# Designing a minibinder for a Bacteroidota carboxypeptidase regulatory-like domain-containing protein

Target sequence: MKKVLFYSLLFFALISIAGCQKSIDSTGDLVINARDGVGASLVGTTVYLYDNQYDYDNFLYSETQITNNSGQVRFEYLTPGVYYFECDFENNYGEIVTISGSGAVFDGNETTVTIMP

Starting binder sequence: SEEEKEIIIISILLSVIVLLLTGKIRLKKAEDIADFLHKKSSSPEATILYYIAKSLIDYKKEKRKEERKKNNQ

The two are predicted to dock like this:
Amino acid sequence: MKKVLFYSLLFFALISIAGCQKSIDSTGDLVINARDGVGASLVGTTVYLYDNQYDYDNFLYSETQITNNSGQVRFEYLTPGVYYFECDFENNYGEIVTISGSGAVFDGNETTVTIMP
Amino acid sequence: SEEEKEIIIISILLSVIVLLLTGKIRLKKAEDIADFLHKKSSSPEATILYYIAKSLIDYKKEKRKEERKKNNQ
Repeated sequence: MKKVLFYSLLFFALISIAGCQKSIDSTGDLVINARDGVGASLVGTTVYLYDNQYDYDNFLYSETQITNNSGQVRFEYLTPGVYYFECDFENNYGEIVTISGSGAVFDGNETTVTIMP
Repeated sequence: SEEEKEIIIISILLSVIVLLLTGKIRLKKAEDIADFLHKKSSSPEATILYYIAKSLIDYKKEKRKEERKKNNQ
């Protein structure tokens, strides 16, 4: 029992550490600016990231981030490819609007996309 | 041993469930880990935890689907 608990904790710790040692080889960053219909920043809004169109169509998001005071999120160390993303915001009429976009990530580059209604 | 293997699988599945509940694990990674461990396990305890993990993943997926559908309608 003691050895099994030790191995389980070690495995859990290794999973946790894997996110701390990231390879920047063959990866890029994706920055998303979320805006409302008049160009104001959407603050505190959850942005859902999808690694491909099938995941987007099947609602299997890979990661989420909450927009900062500038309406921005940053997804780092992404393998090159086309990513899909979306967020919801409540307009001045109380309606929830989903805004979405896509963007290509390239090796060693930062891609910036602005999404708005 | 088989007993030690099954206990390790159960522990990892419990960890995945906690990480899903706290939002600390990517859904695709959680599903891959759960599916892999399910293939390697035959114990009923691990099977129950596997279905709990899959249900949590399906719940998160269905929640996002309903939100997007509502907003696009």

Every structure and binding effect described here is predicted by computation rather than measured.

## The binder's first and third helices

Is E4->D predicted to help or harm the binder's binding?

Neither, really. Binder position 4, in the first helix, has no lasting contact with the target as glutamate or as aspartate, so the shorter acid has little to change. The starting design remains the baseline, the best design so far and the one on which each mutant is built.

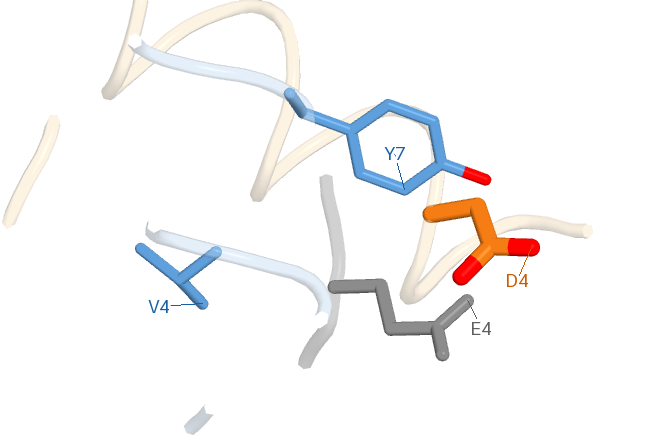
E4->D near target V4 and Y7, with the old side chain in gray, the new one in orange and target residues in blue. The close-ups each come from a single predicted structure, whose polar contacts are dashed; the discussion ignores those that don't recur across predictions.

Is the E4->N + K60->R mutant predicted to improve on the baseline?

No, it is roughly equal. Binder position 4 still holds no contact once its charge is removed. Position 60, in the third helix, only grazes target Y61 with either positive side chain. Neither substitution is kept.

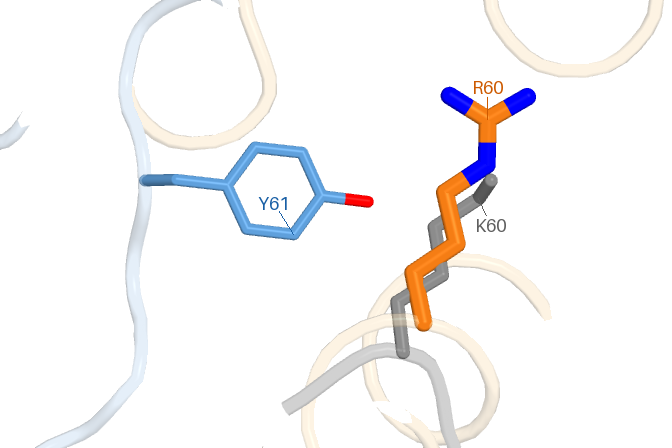
K60->R beside target Y61.

Is K65->R + R68->K likely to make the binder stickier toward the target?

No, likely much less sticky, and the mutant cannot be placed reliably on the target. In the baseline's third helix, K65 rests against target F59. Binder R68 hydrogen-bonds to target Y50 and the backbone of Y56, lies against Y56 and F59, and forms a salt bridge with E86. Both substitutions preserve charge, so shape or hydrogen bonding probably matters here, though this mutant cannot show which position is responsible. The pair is dropped.

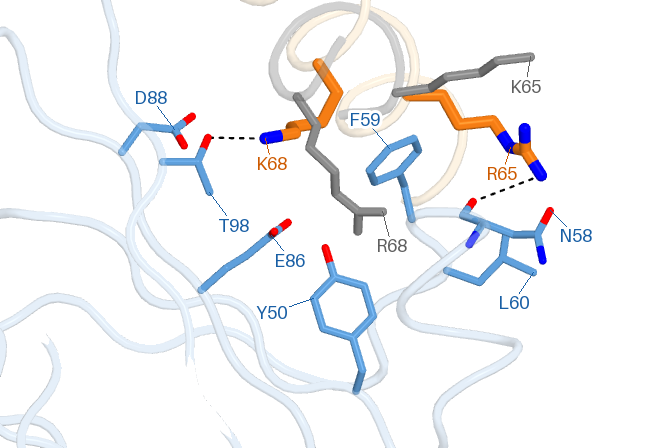
K65->R + R68->K with target Y50, F59, E86 and D88.

Does the prediction have R64->K helping or harming binding?

Harming, so the arginine stays. Binder R64, in the third helix, lies against target Y48, F59, Y61 and E86 and forms salt bridges with E86 and D88. With lysine, the binding position becomes uncertain. Arginine's broad, flat guanidinium group can lie along aromatic rings while reaching neighboring acids, which lysine's compact amino group probably does less well.

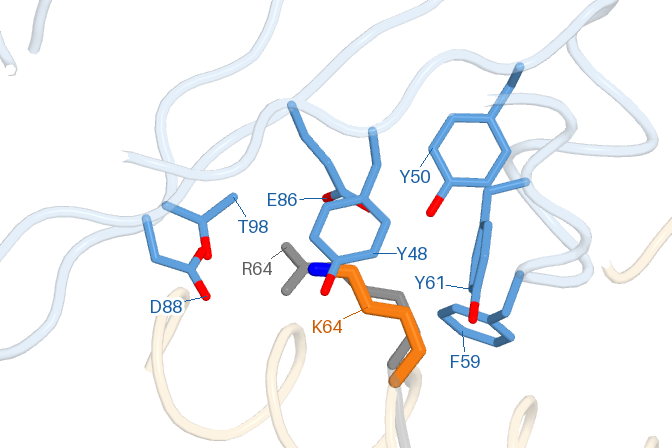
R64->K among target Y48, F59, Y61, E86 and D88.

Is R68->K on its own predicted to be an improvement on the baseline?

No, it is a large step backward and is discarded. Again no dependable complex emerges, so this substitution is enough to produce the kind of loss seen with K65->R + R68->K. Lysine keeps the charge, but it probably cannot serve target Y50, the Y56 backbone and E86 at once, as arginine's several hydrogen-bond donors do.

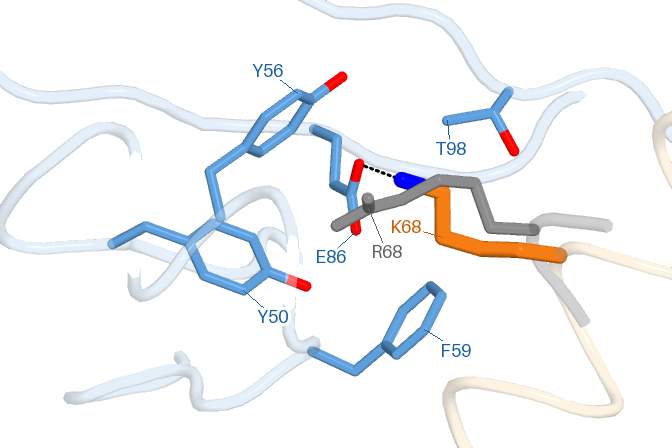
R68->K with target Y50, Y56, F59 and E86.

## The binder's loop and second helix

Should K28->W be expected to make the binder stickier?

No, likely far less sticky, and the baseline stands. Binder K28, in the second helix, forms salt bridges with target D51 and D55 and lies against D55 and L60. The tryptophan mutant has no trustworthy placement. A bulky, neutral ring cannot pair with the aspartates, and the loss of that pairing is a plausible cause.

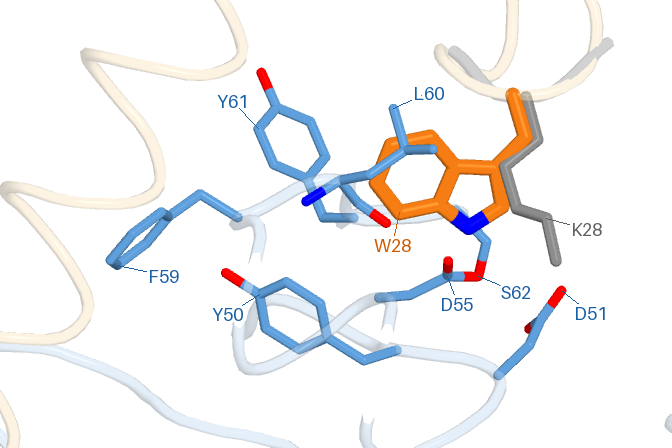
K28->W, laid onto the earlier design's pose, near target D51, D55 and L60.

Is I25->P predicted to help binding or harm it?

It helps greatly, and this mutant becomes the baseline. Binder I25, in the loop before the second helix, holds no contact, and proline only brushes target Y61. The gains appear around it: binder K24 hydrogen-bonds to target T46, R26 settles against target E63, and K28 makes a backbone-to-backbone hydrogen bond with target Y61. Binder R64 stops resting on Y61.

Proline's ring restricts the backbone, so it may hold the loop in a shape that presents its neighbors well. A residue can matter while hardly touching the target.

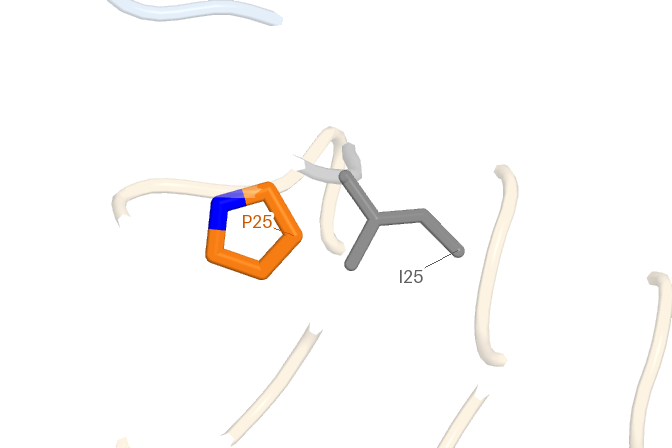
I25->P, with no target residue close enough to be drawn.

Does the L27->E mutant improve on the baseline in the prediction?

No, it is a big step backward, and leucine is retained. Binder L27, in the second helix, nestles against target L60 and Y61 and makes a backbone hydrogen bond with Y61. Glutamate still touches Y61 but leaves L60, and the backbone bond moves to S62 as the binder shifts.

Binder R64 regains target Y61, but K24 loses its bond to T46, and K28 loses its salt bridge to D51 and its close fit against D55. A charged group probably suits this hydrophobic patch poorly, with the effects spreading to its neighbors.

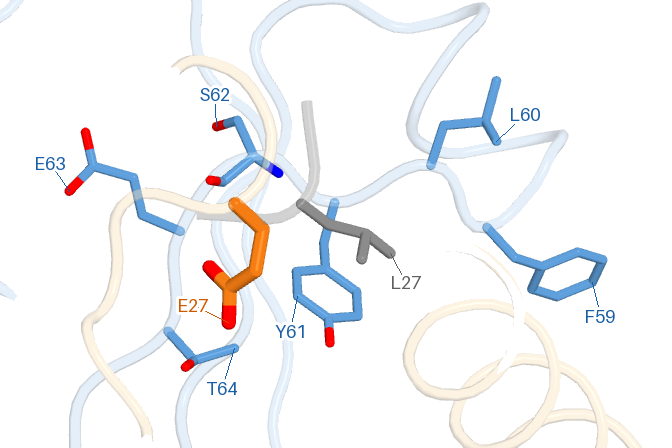
L27->E beside target L60, Y61 and S62.

## The binder's third helix and loop

Is R64->F likely to make the binder stickier toward the target?

No, likely much less sticky, and it is not kept. Binder R64 currently lies against target Y48, F59 and E86 and pairs with the charges of E86 and D88. The phenylalanine mutant finds no convincing position. Lysine offers charge without a flat group and phenylalanine a flat group without charge, which suggests that this site needs both.

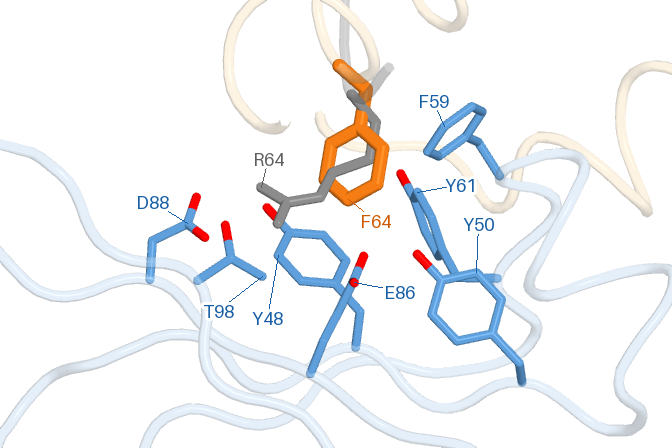
R64->F among target Y48, F59, E86 and D88.

Is R68->Q expected to help or harm binding?

It harms binding badly in the prediction, leaving the complex ill defined, so R68 stays. Glutamine can donate hydrogen bonds, but it is shorter than arginine and neutral. It cannot form the salt bridge to target E86 and may not span Y50 and the Y56 backbone. As with lysine, part of arginine's chemistry seems insufficient.

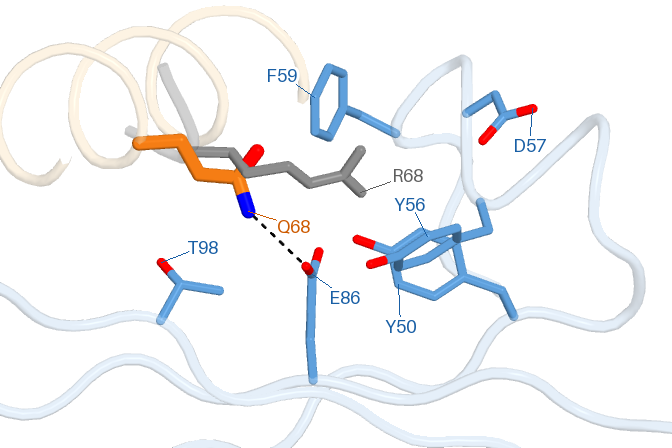
R68->Q with target Y50, Y56, F59 and E86.

Is the R26->S + K65->M mutant predicted to be an improvement?

Yes, an improvement, and both substitutions enter the baseline. In the binder's loop, R26 touches target G19, S62 and E63, with a hydrogen bond to the G19 backbone and a salt bridge to E63. Serine gives up G19 and E63, sitting against S62 and hydrogen-bonding to its backbone. Binder M65 rests on target F59 as the lysine did. Elsewhere, binder K24 gains a hydrogen bond to target Y48, while L27 loses contact with L60.

A small residue may let the loop sit closer, and uncharged methionine may suit the phenylalanine ring. Because the substitutions arrive together, neither can take the credit.

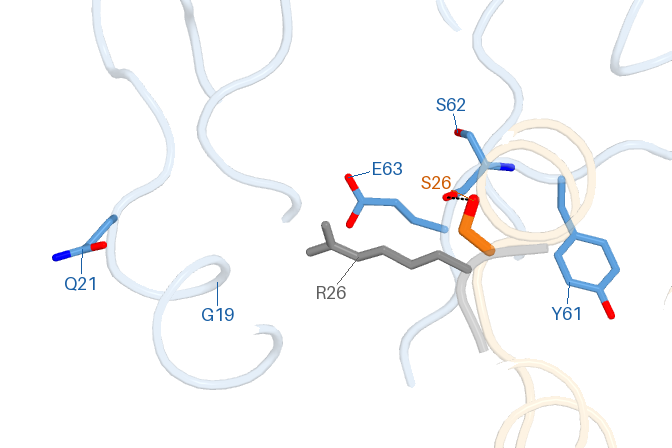
R26->S near target G19, S62 and E63.

Is N71->G likely to make the binder stickier?

Yes, likely stickier, and glycine is carried forward. Binder N71, late in the third helix, hydrogen-bonds to target D88 and T98 and lies against I96, V97 and T98. Glycine replaces all this with a backbone-to-backbone hydrogen bond to T98, and binder R64 regains contact with target Y61.

The contacts alone do not explain why losing so many is favorable. Possibly glycine's small size and flexibility let the backbone approach the target's strand more comfortably.

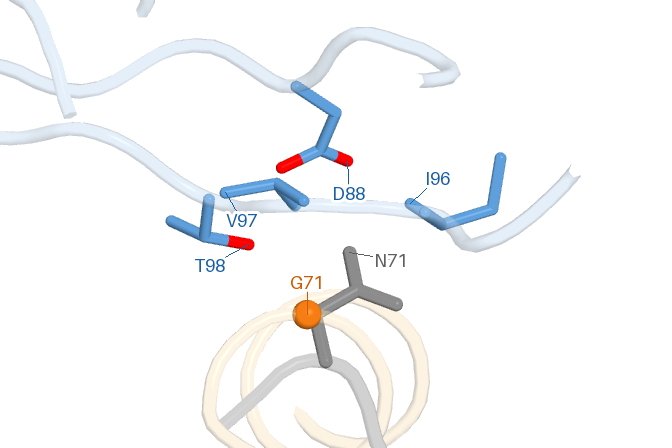
N71->G beside target D88, I96, V97 and T98.

## The middle of the binder's first helix

Is V18->I predicted to help or harm binding?

Neither, really, and the baseline is unchanged. Binder position 18 maintains no contact with the target as valine or as isoleucine, so the extra carbon has no evident partner.

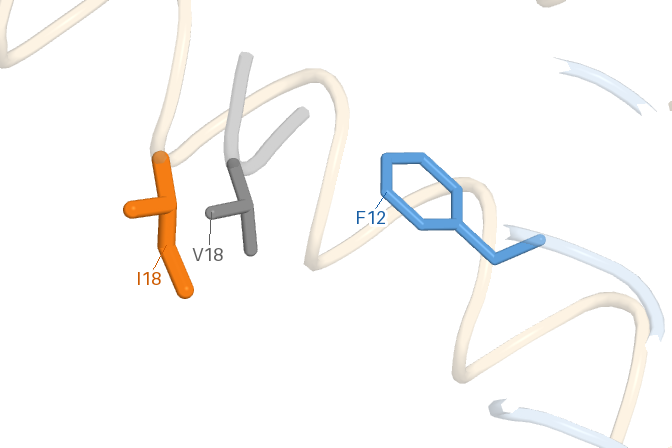
V18->I near target F12.

Is the S11->M mutant predicted to improve on the baseline?

No, it is about level and is set aside. In this baseline, binder S11 has no consistent partner on the target. The longer, hydrophobic methionine reaches target F6 and L10, but apparently too lightly to matter.

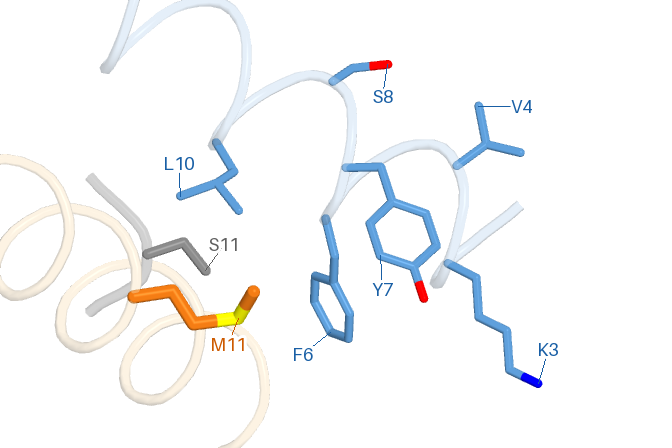
S11->M near target F6 and L10.

## The binder's loop and nearby helices

Is S26->G likely to make the binder stickier toward the target?

No, likely unchanged, so serine stays. Glycine gives up the hydrogen bond and snug contact with target S62, and only skims Y61, S62 and E63. Binder K29 gains a salt bridge with target E63. Either this compensates, or serine's small size matters more than its hydrogen bond.

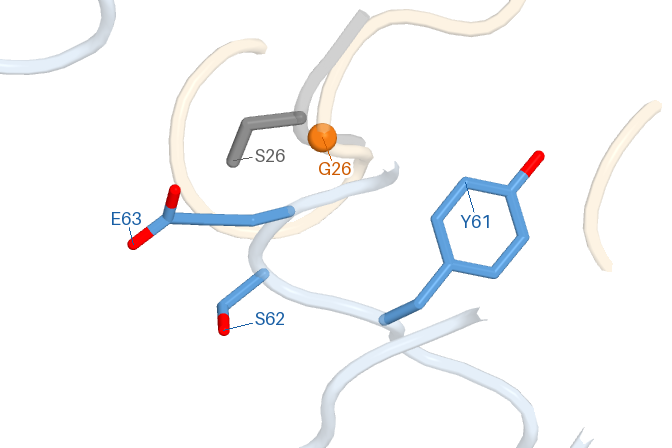
S26->G beside target Y61, S62 and E63.

Does the prediction show S26->L helping or harming binding?

Harming, and leucine is not kept. It lies against target E63 in place of serine's contacts with S62. Binder L27 recovers target L60, but binder K24 loses its hydrogen bond and contact with Y48, along with its backbone hydrogen bond to T64. The larger side chain seems to reposition the loop at K24's expense.

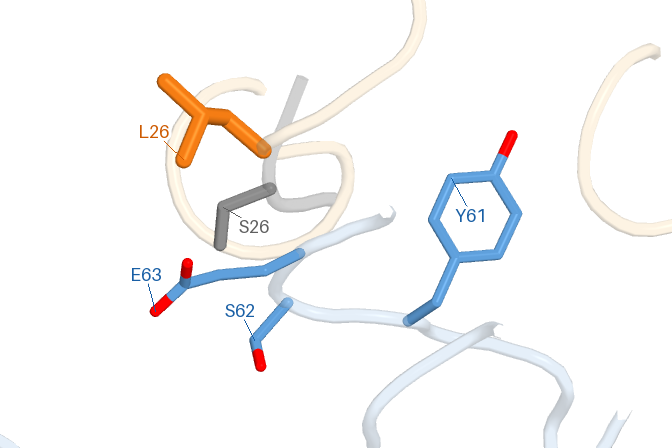
S26->L beside target Y61, S62 and E63.

Is the K28->E + K61->Y mutant predicted to be an improvement on the baseline?

No, it is a large step backward, with no reliable placement, and both lysines stay. Binder K28 pairs with target D51 and D55, touches D55, L60 and S62, and bonds through its backbone to Y61. Binder K61, in the third helix, lies against target F59 and L60.

Glutamate would bring a negative charge to the aspartates, and repulsion fits the earlier loss when tryptophan removes the positive charge. The new tyrosine may also contribute, but it is not tested alone.

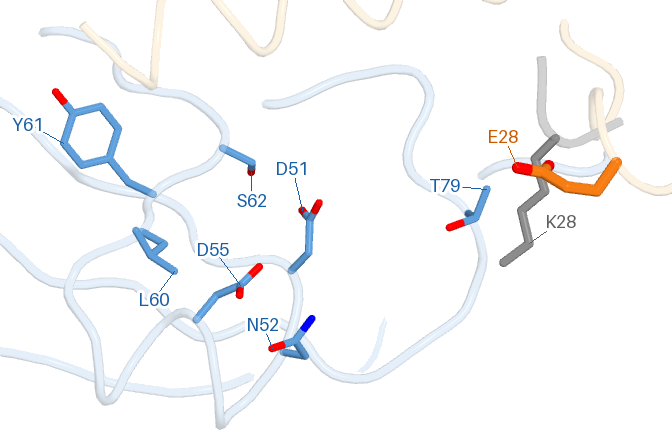
K28->E near target D51, D55, L60 and Y61.

Should S26->M be expected to make the binder stickier?

No, likely less sticky, so the baseline holds. Methionine loses serine's hydrogen bond and makes only glancing contact with target Y61 and S62. Binder L19 picks up target I15 and L27 recovers L60, but K24 again loses its hold on Y48 and its backbone bond to T64. Even a flexible side chain appears to be too large here.

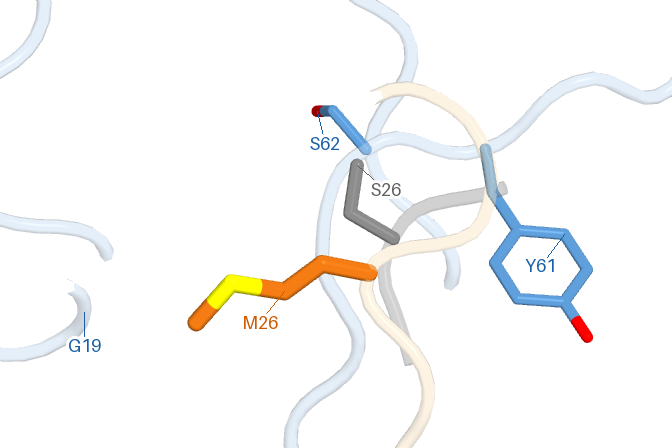
S26->M near target G19, Y61 and S62.

Is L14->M + S26->H predicted to help or harm binding?

It harms, and neither substitution is kept. Binder position 14, in the first helix, has no lasting contact before or after. Histidine keeps a hydrogen bond to the backbone of target S62 but leans on E63. Binder L27 regains target L60, while K24 no longer lies against Y48. The resemblance to leucine and methionine at position 26 points to histidine's bulk, although the pair does not isolate it.

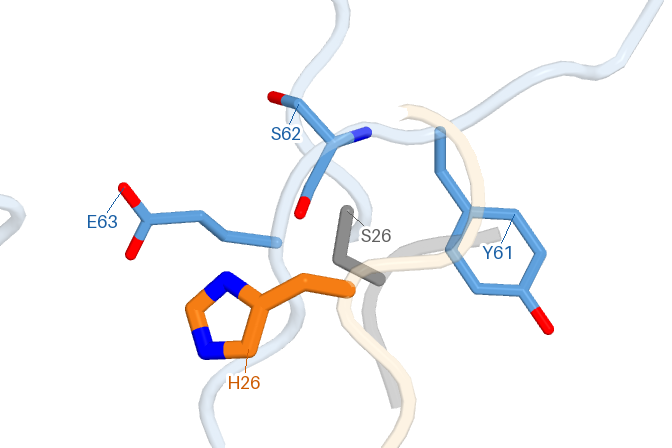
S26->H beside target Y61, S62 and E63.

## What the target wants from a binder

The best design carries I25->P + R26->S + K65->M + N71->G. It is predicted to bind far better than the starting design, and its interface is modelled with confidence.

Final binder sequence: SEEEKEIIIISILLSVIVLLLTGKPSLKKAEDIADFLHKKSSSPEATILYYIAKSLIDYKKEKRMEERKKGNQ

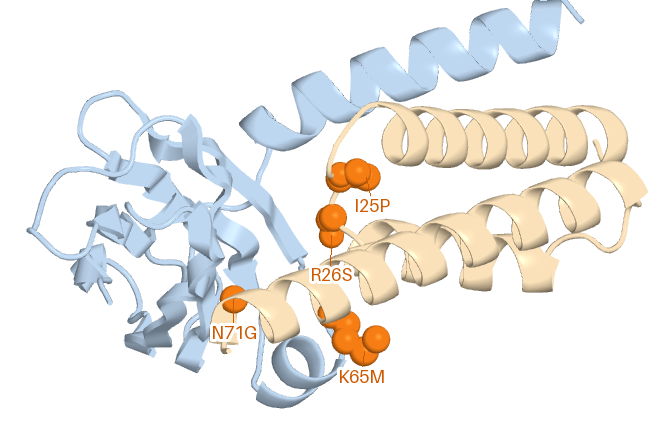
The whole final complex, with the target in pale blue, the binder in pale orange and the side chains that differ from the start as orange spheres.

The predictions favor arginine at binder positions 64 and 68, where a flat, positive, hydrogen-bonding group meets the target's aromatic residues (Y48, Y50, Y56, F59, Y61) and acids (E86, D88). Binder K61 and M65 also lie against target F59, though neither position is tested alone. Glycine is preferred to asparagine at position 71, where the backbone bonds to target T98.

Along the target's stretch from L60 to T64, the predictions favor proline at binder position 25, a small serine or glycine at 26, and hydrophobic leucine at 27 against target Y61. Lysine at 28 supplies a positive charge for target D51 and D55. This arrangement leaves binder K24 in reach of target Y48 and T64.

The predictions argue against replacing either arginine, even with lysine, and against bulk at position 26, an acid at 27, or loss of the positive charge at 28. The substitutions tried at first-helix positions 4, 11 and 18 make little predicted difference, so the loop and the second and third helices appear to carry the interface.